The target was a DUF4826 domain-containing protein, possibly represented here by a single domain. Its binding site combined helices, a stretch of strand and nearby loops, with a hydrophobic patch bordered by charged, mostly acidic residues.

Target sequence: MEWDDSADFTWCEQQFIAIQSYVEAQQIPHGLICDWPEWYTAPYVGLWVVEDPQDPGYAGHWILAGDSTGTQPQPVPFDHLPAEDLTEPRDAMAAFAKRWAALAAKASKGEAWQGSPVLAGDAATQAKQLARQAQLLAMWANDEELWAED

Starting 64-residue minibinder: NEDIDEEIEEILEDIIEAMEEMEEFREESRDDDSSSSSVRRKKLIEMPAKLFDYIEELKDLLKQ

Structure prediction before any mutation:
Amino acid sequence: MEWDDSADFTWCEQQFIAIQSYVEAQQIPHGLICDWPEWYTAPYVGLWVVEDPQDPGYAGHWILAGDSTGTQPQPVPFDHLPAEDLTEPRDAMAAFAKRWAALAAKASKGEAWQGSPVLAGDAATQAKQLARQAQLLAMWANDEELWAED
Amino acid sequence: NEDIDEEIEEILEDIIEAMEEMEEFREESRDDDSSSSSVRRKKLIEMPAKLFDYIEELKDLLKQ
């Protein structure tokens, strides 16, 4: 029962290092950077929280993070959103899906986005890739079985 | 042209097969013991990604 748990635990520890680097590089306002994800499926994707710098115990931002360990060929890129009324990780994933769909739609009309998520390639390739990722996040967010607790 | 039509037919078959595999997996694994729940979630993440790769390939062919 716990053979995969050890590898999943190690993956989450490695992801936390990447989360800290991401928070600093993006200059995300934060209190505590939570050292364990609110939801994850190793080695593919996780949803993390940093606390509001003014209100300990309350989420300031959600961070969506794909694999940072180099084992996945097309990892979900890193992004973040203000937590606001996104109280559950599933709500956060749906919000990222909507954000990425909107960014991709604007990019297809020539309105490139700045900052996160950071994607490789030219603007057309980035728009296509982000549109695909948005559809994937939406499908995951709508899959009841993926969010069911064991 | 004829070559593109064959490619479209092949990718449509791949899409149908992928959808059938996802449905079969959900049905078979839903009855499984809890010992495979971590594996089940990883497949639930992984299988839609594969399907969308096929869908993107189809979109590219249809732009031809």

No experiment stands behind these structures or binding outcomes; all were computed.

The binder's second helix lay across target Y44, L136, M139, W140 and L146, reaching target D8 at one end and K128 and R132 at the other. Its first helix added salt bridges to target D143 and E145.

## Trial 1: I45V and F52N

Binder I45 sat against target T41, Y44, W140 and L146, while binder F52 touched target Q135, L136 and M139. Once I45V and F52N were in the sequence, predicted affinity was far lower. No reliable pose emerged. Trimming two hydrophobic contacts at once may have cost too much, but their effects could not be separated.

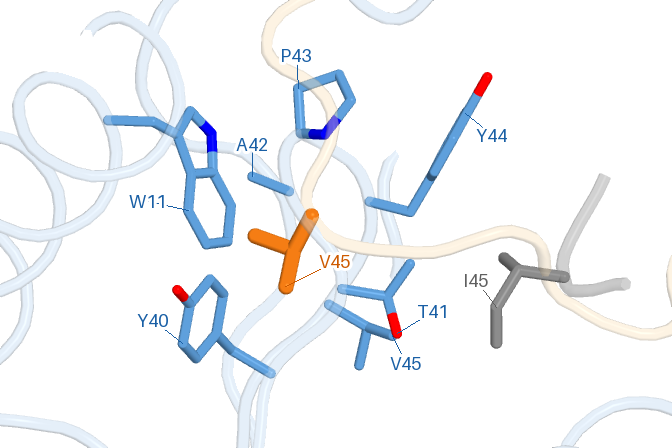
I45V, laid onto the earlier pose near target T41 and Y44, with the old side chain gray, the new one orange and target residues blue. Dashes in these pictures mark polar contacts in a single prediction; the text goes by what most predictions agree on, which may be fewer bonds.

## Trial 2: F52I

The same binder phenylalanine, resting on target Q135, L136 and M139, became isoleucine. With F52I, the design was likely a better binder than the start, and it became the best design so far. I52 kept all three partners, and binder E56 gained a hydrogen bond to target Q135, although binder A49 and E56 lost other contacts. The smaller side chain may have fitted the target helix more comfortably.

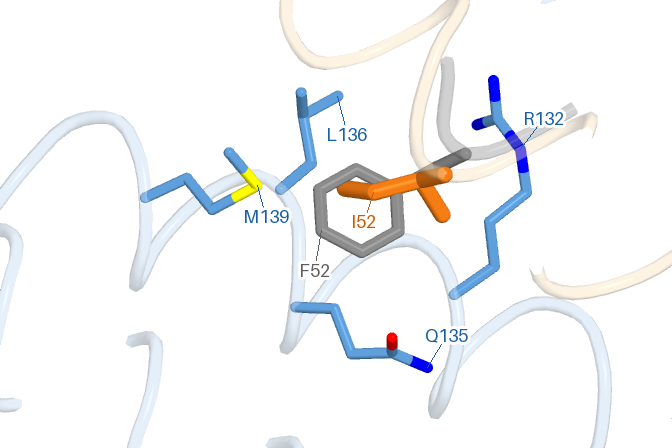
F52I beside target R132, Q135, L136 and M139.

## Trial 3: I55Q

Binder I55, on the second helix, had no lasting contact with the target. On a quick pass, I55Q seemed neutral for predicted binding, and it was not kept. Glutamine found no partner either, which probably explained the indifference, though binder E56 lost its hydrogen bond to target Q135.

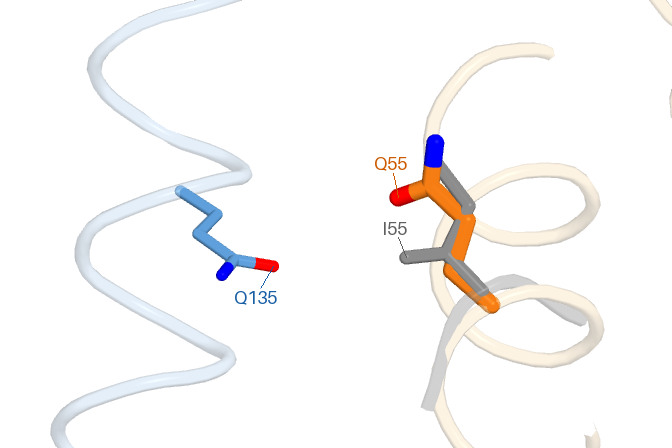
I55Q near target Q135.

## Trial 4: K42P and D60S

Binder K42 formed a salt bridge with target D8, touched T41 and Y44, and hydrogen-bonded to the A42 backbone. Binder D60 paired with target K128. Scoring K42P with D60S suggested much poorer binding, and no dependable pose was found. Both mutations removed a charge used in a salt bridge, and proline tends to disrupt helices, so either could have contributed.

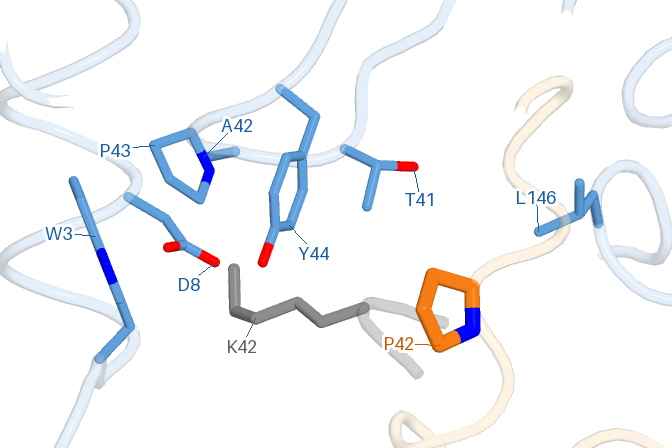
K42P, laid onto the earlier pose near target D8, T41, A42 and Y44.

## Trial 5: I52N

Binder I52 lay against target Q135, L136 and M139. I52N likely made the binder far looser than the best design so far, leaving its placement uncertain. The interface as it then stood apparently depended on that nonpolar contact, though there was no trustworthy structure to confirm this.

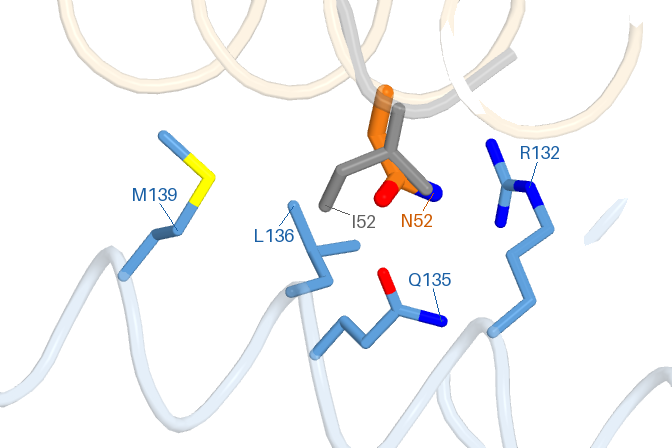
I52N, laid onto the earlier pose beside target Q135, L136 and M139.

## Trial 6: I45V and P48Y

Binder I45 contacted target T41, Y44, W140 and L146, whereas binder P48, a turn further along, reached only M139. Once I45V and P48Y were in place, predicted affinity was higher, and both were carried forward.

V45 kept the four packing partners but lost a backbone hydrogen bond to target W140. Y48 spread across target M139, W140, D143 and L146 and hydrogen-bonded to D143. Tyrosine plausibly suited a spot where hydrophobic surface met an acidic rim, and replacing proline may have steadied the helix, but neither mutation was tested alone.

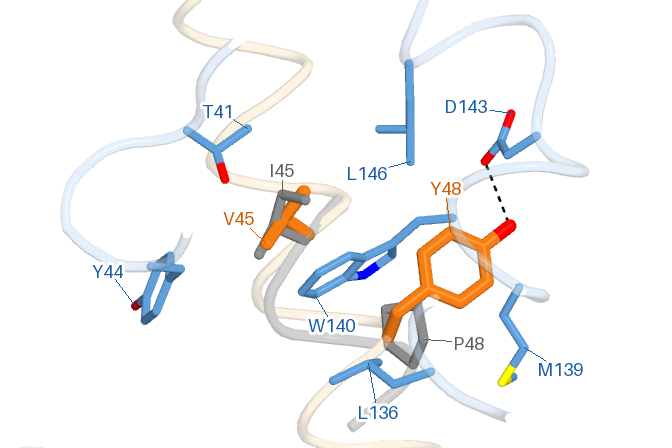
I45V and P48Y among target T41, Y44, M139, W140, D143 and L146.

## Trial 7: L44K and Y48N

Binder L44 leaned on target L146, and binder Y48 covered target M139, W140, D143 and L146. With L44K and Y48N, the design was likely a much poorer binder, so both were dropped. K44 formed salt bridges with target D143 and E145, but binder R26 and R30 lost theirs to the same residues. N48 kept the hydrogen bond while losing contact with target L146. The pair seemingly gave up hydrophobic coverage just to swap salt bridges.

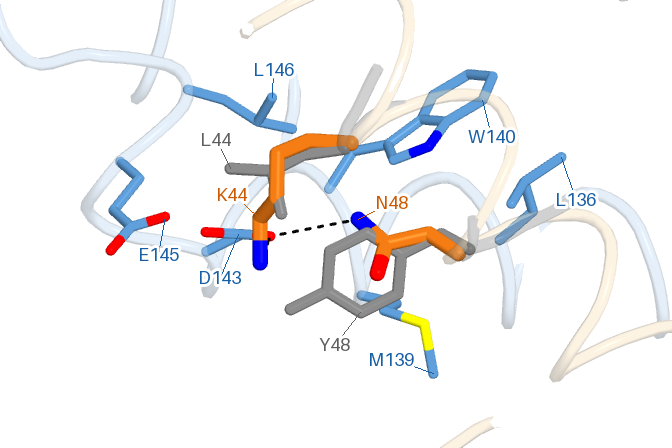
Y48N and L44K near target M139, W140, D143, E145 and L146.

## Trial 8: R26V and L44H

Binder R26, on the first helix, paired with target D143 and brushed E145, while binder L44 touched target L146. A quick pass predicted that R26V with L44H hurt binding badly. The complex could not be modelled with confidence. Losing a charge pair, placing a more polar ring against leucine, or both may have been responsible.

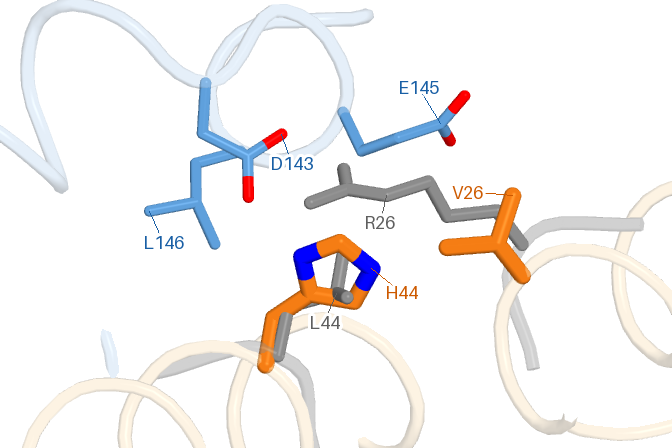
L44H and R26V near target D143, E145 and L146.

## Trial 9: R41E and K42Q

Binder R41 touched target W39, T41 and L146 and hydrogen-bonded to the Y40 backbone. Binder K42 engaged target D8 and A42. Scoring R41E with K42Q suggested far poorer binding. E41 retained only target L146. Q42 kept the hydrogen bond to the target A42 backbone and touched W3, but the D8 salt bridge was gone. Removing two positive charges and adding a negative one probably suited this acidic region poorly.

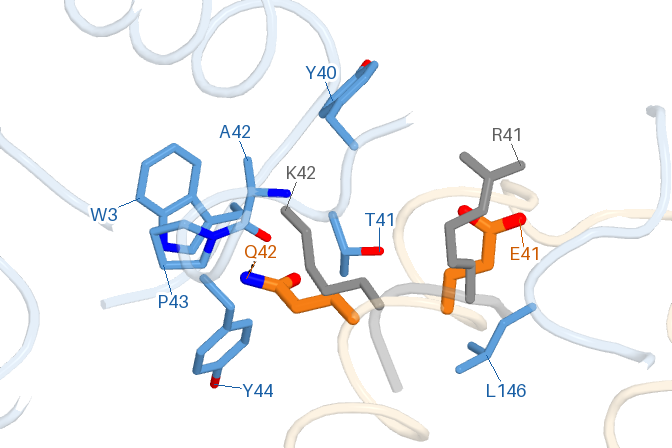
K42Q and R41E near target W3, Y40, T41, A42 and L146.

## Trial 10: I52L and D53Y

Binder I52 now contacted target R132, Q135 and L136, and binder D53 formed a salt bridge with R132. I52L and D53Y likely made the binder looser than the best design so far. L52 touched target Q135, L136 and M139, but Y53 found no stable partner. Binder E56 took over the salt bridge, apparently without making up the loss, though the leucine's share remained unknown.

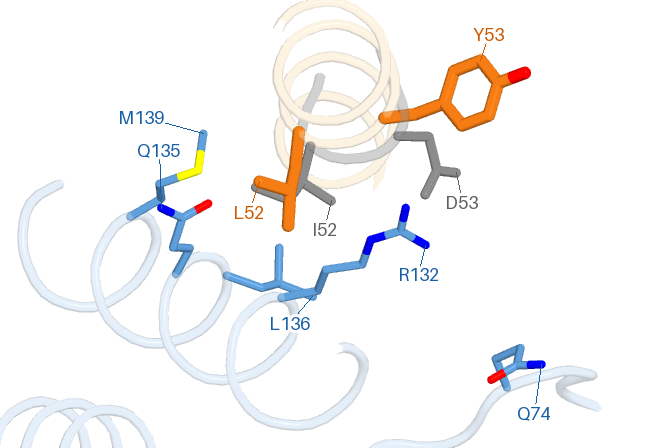
I52L and D53Y beside target R132, Q135, L136 and M139.

## Trial 11: S38K and K42R

Binder S38 made no persistent contact, while binder K42 paired with target D8 and hydrogen-bonded to the A42 backbone. Once S38K and K42R were introduced, predicted affinity rose, giving a new best design so far.

K38 formed salt bridges with target D5 and D8 and a hydrogen bond with Y40. R42 preserved the lysine's polar contacts and also lay against target W3 and T41. Together, the two long, positive side chains probably complemented the target's acidic N-terminal region more fully.

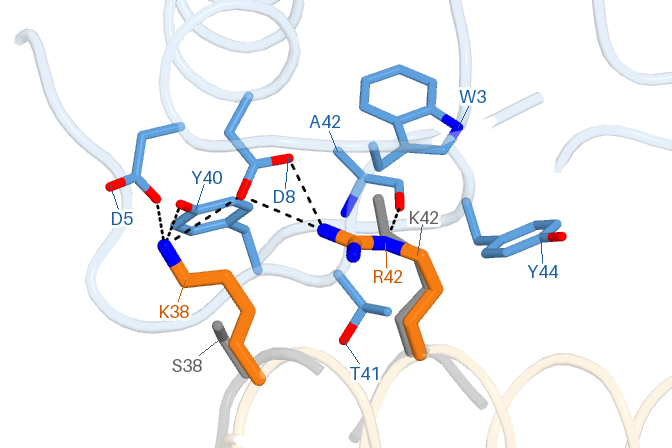
K42R and S38K among target W3, D5, D8, Y40, T41 and A42.

## Trial 12: E56S

Binder E56 rested against target R132. With E56S, predicted binding was about on par with the best design so far, which stayed in place. Serine only grazed R132, suggesting that the glutamate's contact had contributed little.

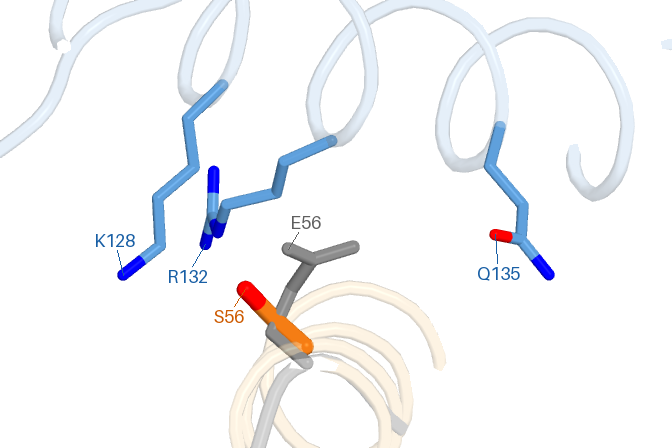
E56S near target K128, R132 and Q135.

## Trial 13: R41F

Binder R41 touched target W39, T41 and L146 and hydrogen-bonded to the backbones of Y40 and L146. On a quick pass, R41F seemed to hurt predicted binding severely. F41 kept only target L146, while binder K38 lost its hydrogen bond to target Y40 and binder Y48 lost contact with L146. A rigid, uncharged ring was probably a poor substitute for a flexible hydrogen-bond donor in acidic surroundings.

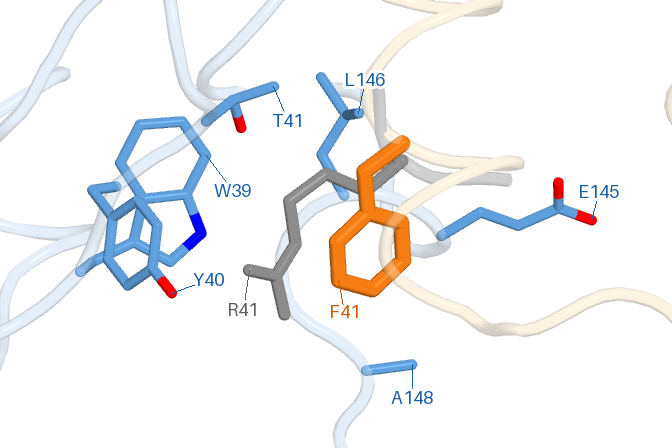
R41F near target W39, Y40, T41 and L146.

## Trial 14: S37E and L51I

Binder S37 only skimmed target D150, and binder L51 touched target M139. Scoring S37E with L51I suggested essentially unchanged binding, and neither was kept. E37 grazed target E145 and I51 made only faint contact with M139, so both positions appeared peripheral.

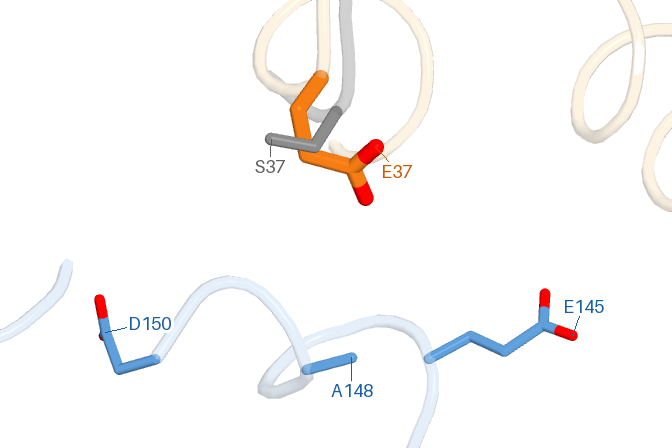
S37E near target E145, A148 and D150.

## Trial 15: E56R

Binder E56, still lying against target R132, had its charge reversed. E56R likely made the binder neither tighter nor looser, and it was set aside. R56 touched target A131 and R132, while binder K59 lost a hydrogen bond to target Q135. With glutamate, serine and arginine faring alike, charge seemed unimportant here.

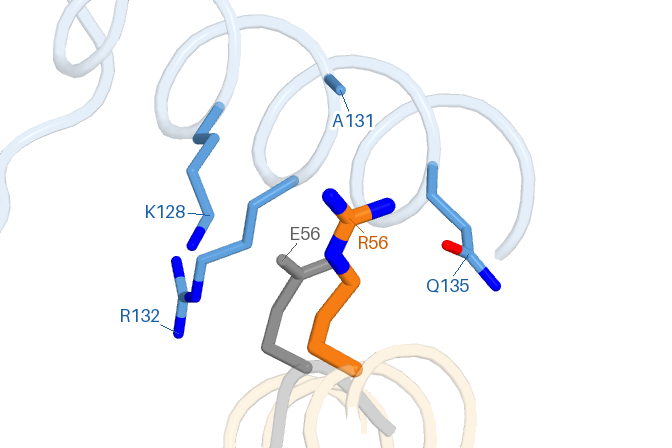
E56R beside target K128, A131, R132 and Q135.

## Trial 16: V39A and I52N

Binder V39 had no regular target partner, and binder I52 now touched only target R132 and Q135. Once V39A and I52N were in the sequence, predicted affinity was higher, and both were retained.

A39 also stayed off the target. N52 hydrogen-bonded to target Q135 and the R132 backbone while contacting L136 and M139. Binder A49 regained contact with target L136, and binder E56 bonded to Q135. Asparagine had fared badly here in trials 1 and 5, but the binder had since acquired Y48, K38 and R42. These may have held the helix firmly enough for the amide to find its partners, although an indirect effect of V39A could not be excluded.

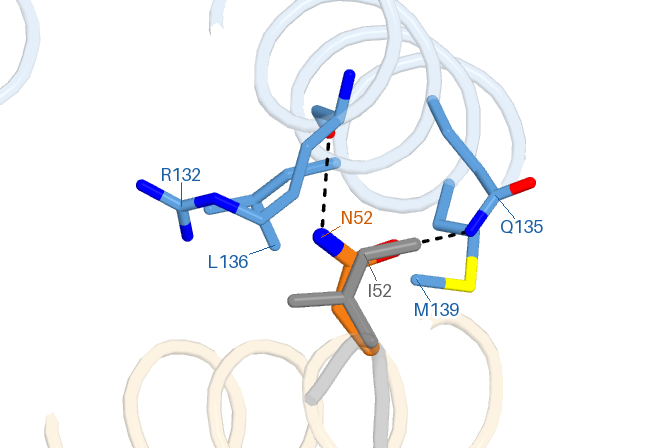
I52N beside target R132, Q135, L136 and M139.

## Trial 17: S34R and R41K

Binder S34, in the loop between the helices, made no sustained contact, and binder R41 now touched only target L146. With S34R and R41K, the design was likely on par with the best design so far, so neither was adopted. R34 found no partner. K41 kept target L146 and added a D150 salt bridge and a hydrogen bond to the A148 backbone. Preserving a flexible positive side chain probably made the swap tolerable, but the extra contacts brought no clear gain.

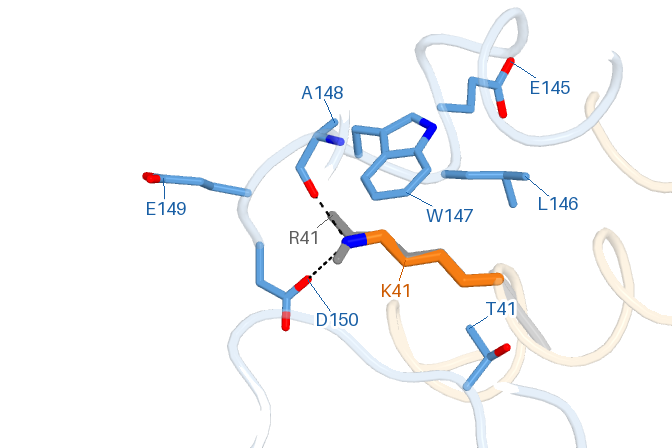
R41K near target L146, A148 and D150.

## What the predictions favored

The best design overall came from trial 16 and differed from the start by S38K, V39A, K42R, I45V, P48Y and F52N. It was predicted to bind far better, with a confidently modelled interface.

Final sequence: NEDIDEEIEEILEDIIEAMEEMEEFREESRDDDSSSSKARRRKLVEMYAKLNDYIEELKDLLKQ

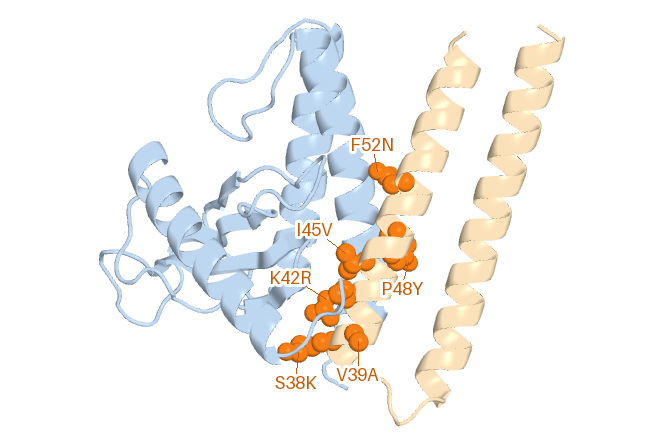
The final complex, with the target pale blue, the binder pale orange and side chains that differ from the start as orange spheres.

The predictions favored a hydrophobic center, with binder L44, V45 and Y48 covering the patch around target M139, W140 and L146, and the tyrosine also bonding to D143. Around it they favored long, positive side chains: binder K38 and R42 facing target D5 and D8, arginine or lysine at binder position 41, and binder R26 and R30 facing target D143 and E145. At the other end, binder D53 and D60 matched target R132 and K128. Binder position 52 depended on context, favoring isoleucine early and asparagine only in the later sequence, while binder positions 37, 51, 55 and 56 tolerated the changes tried.

The predictions argued against phenylalanine at binder position 41. From paired mutations, and so less certainly, they also disfavored polar replacements for binder L44 or Y48, proline at position 42, and removing the charge at 26, 41, 42, 53 or 60.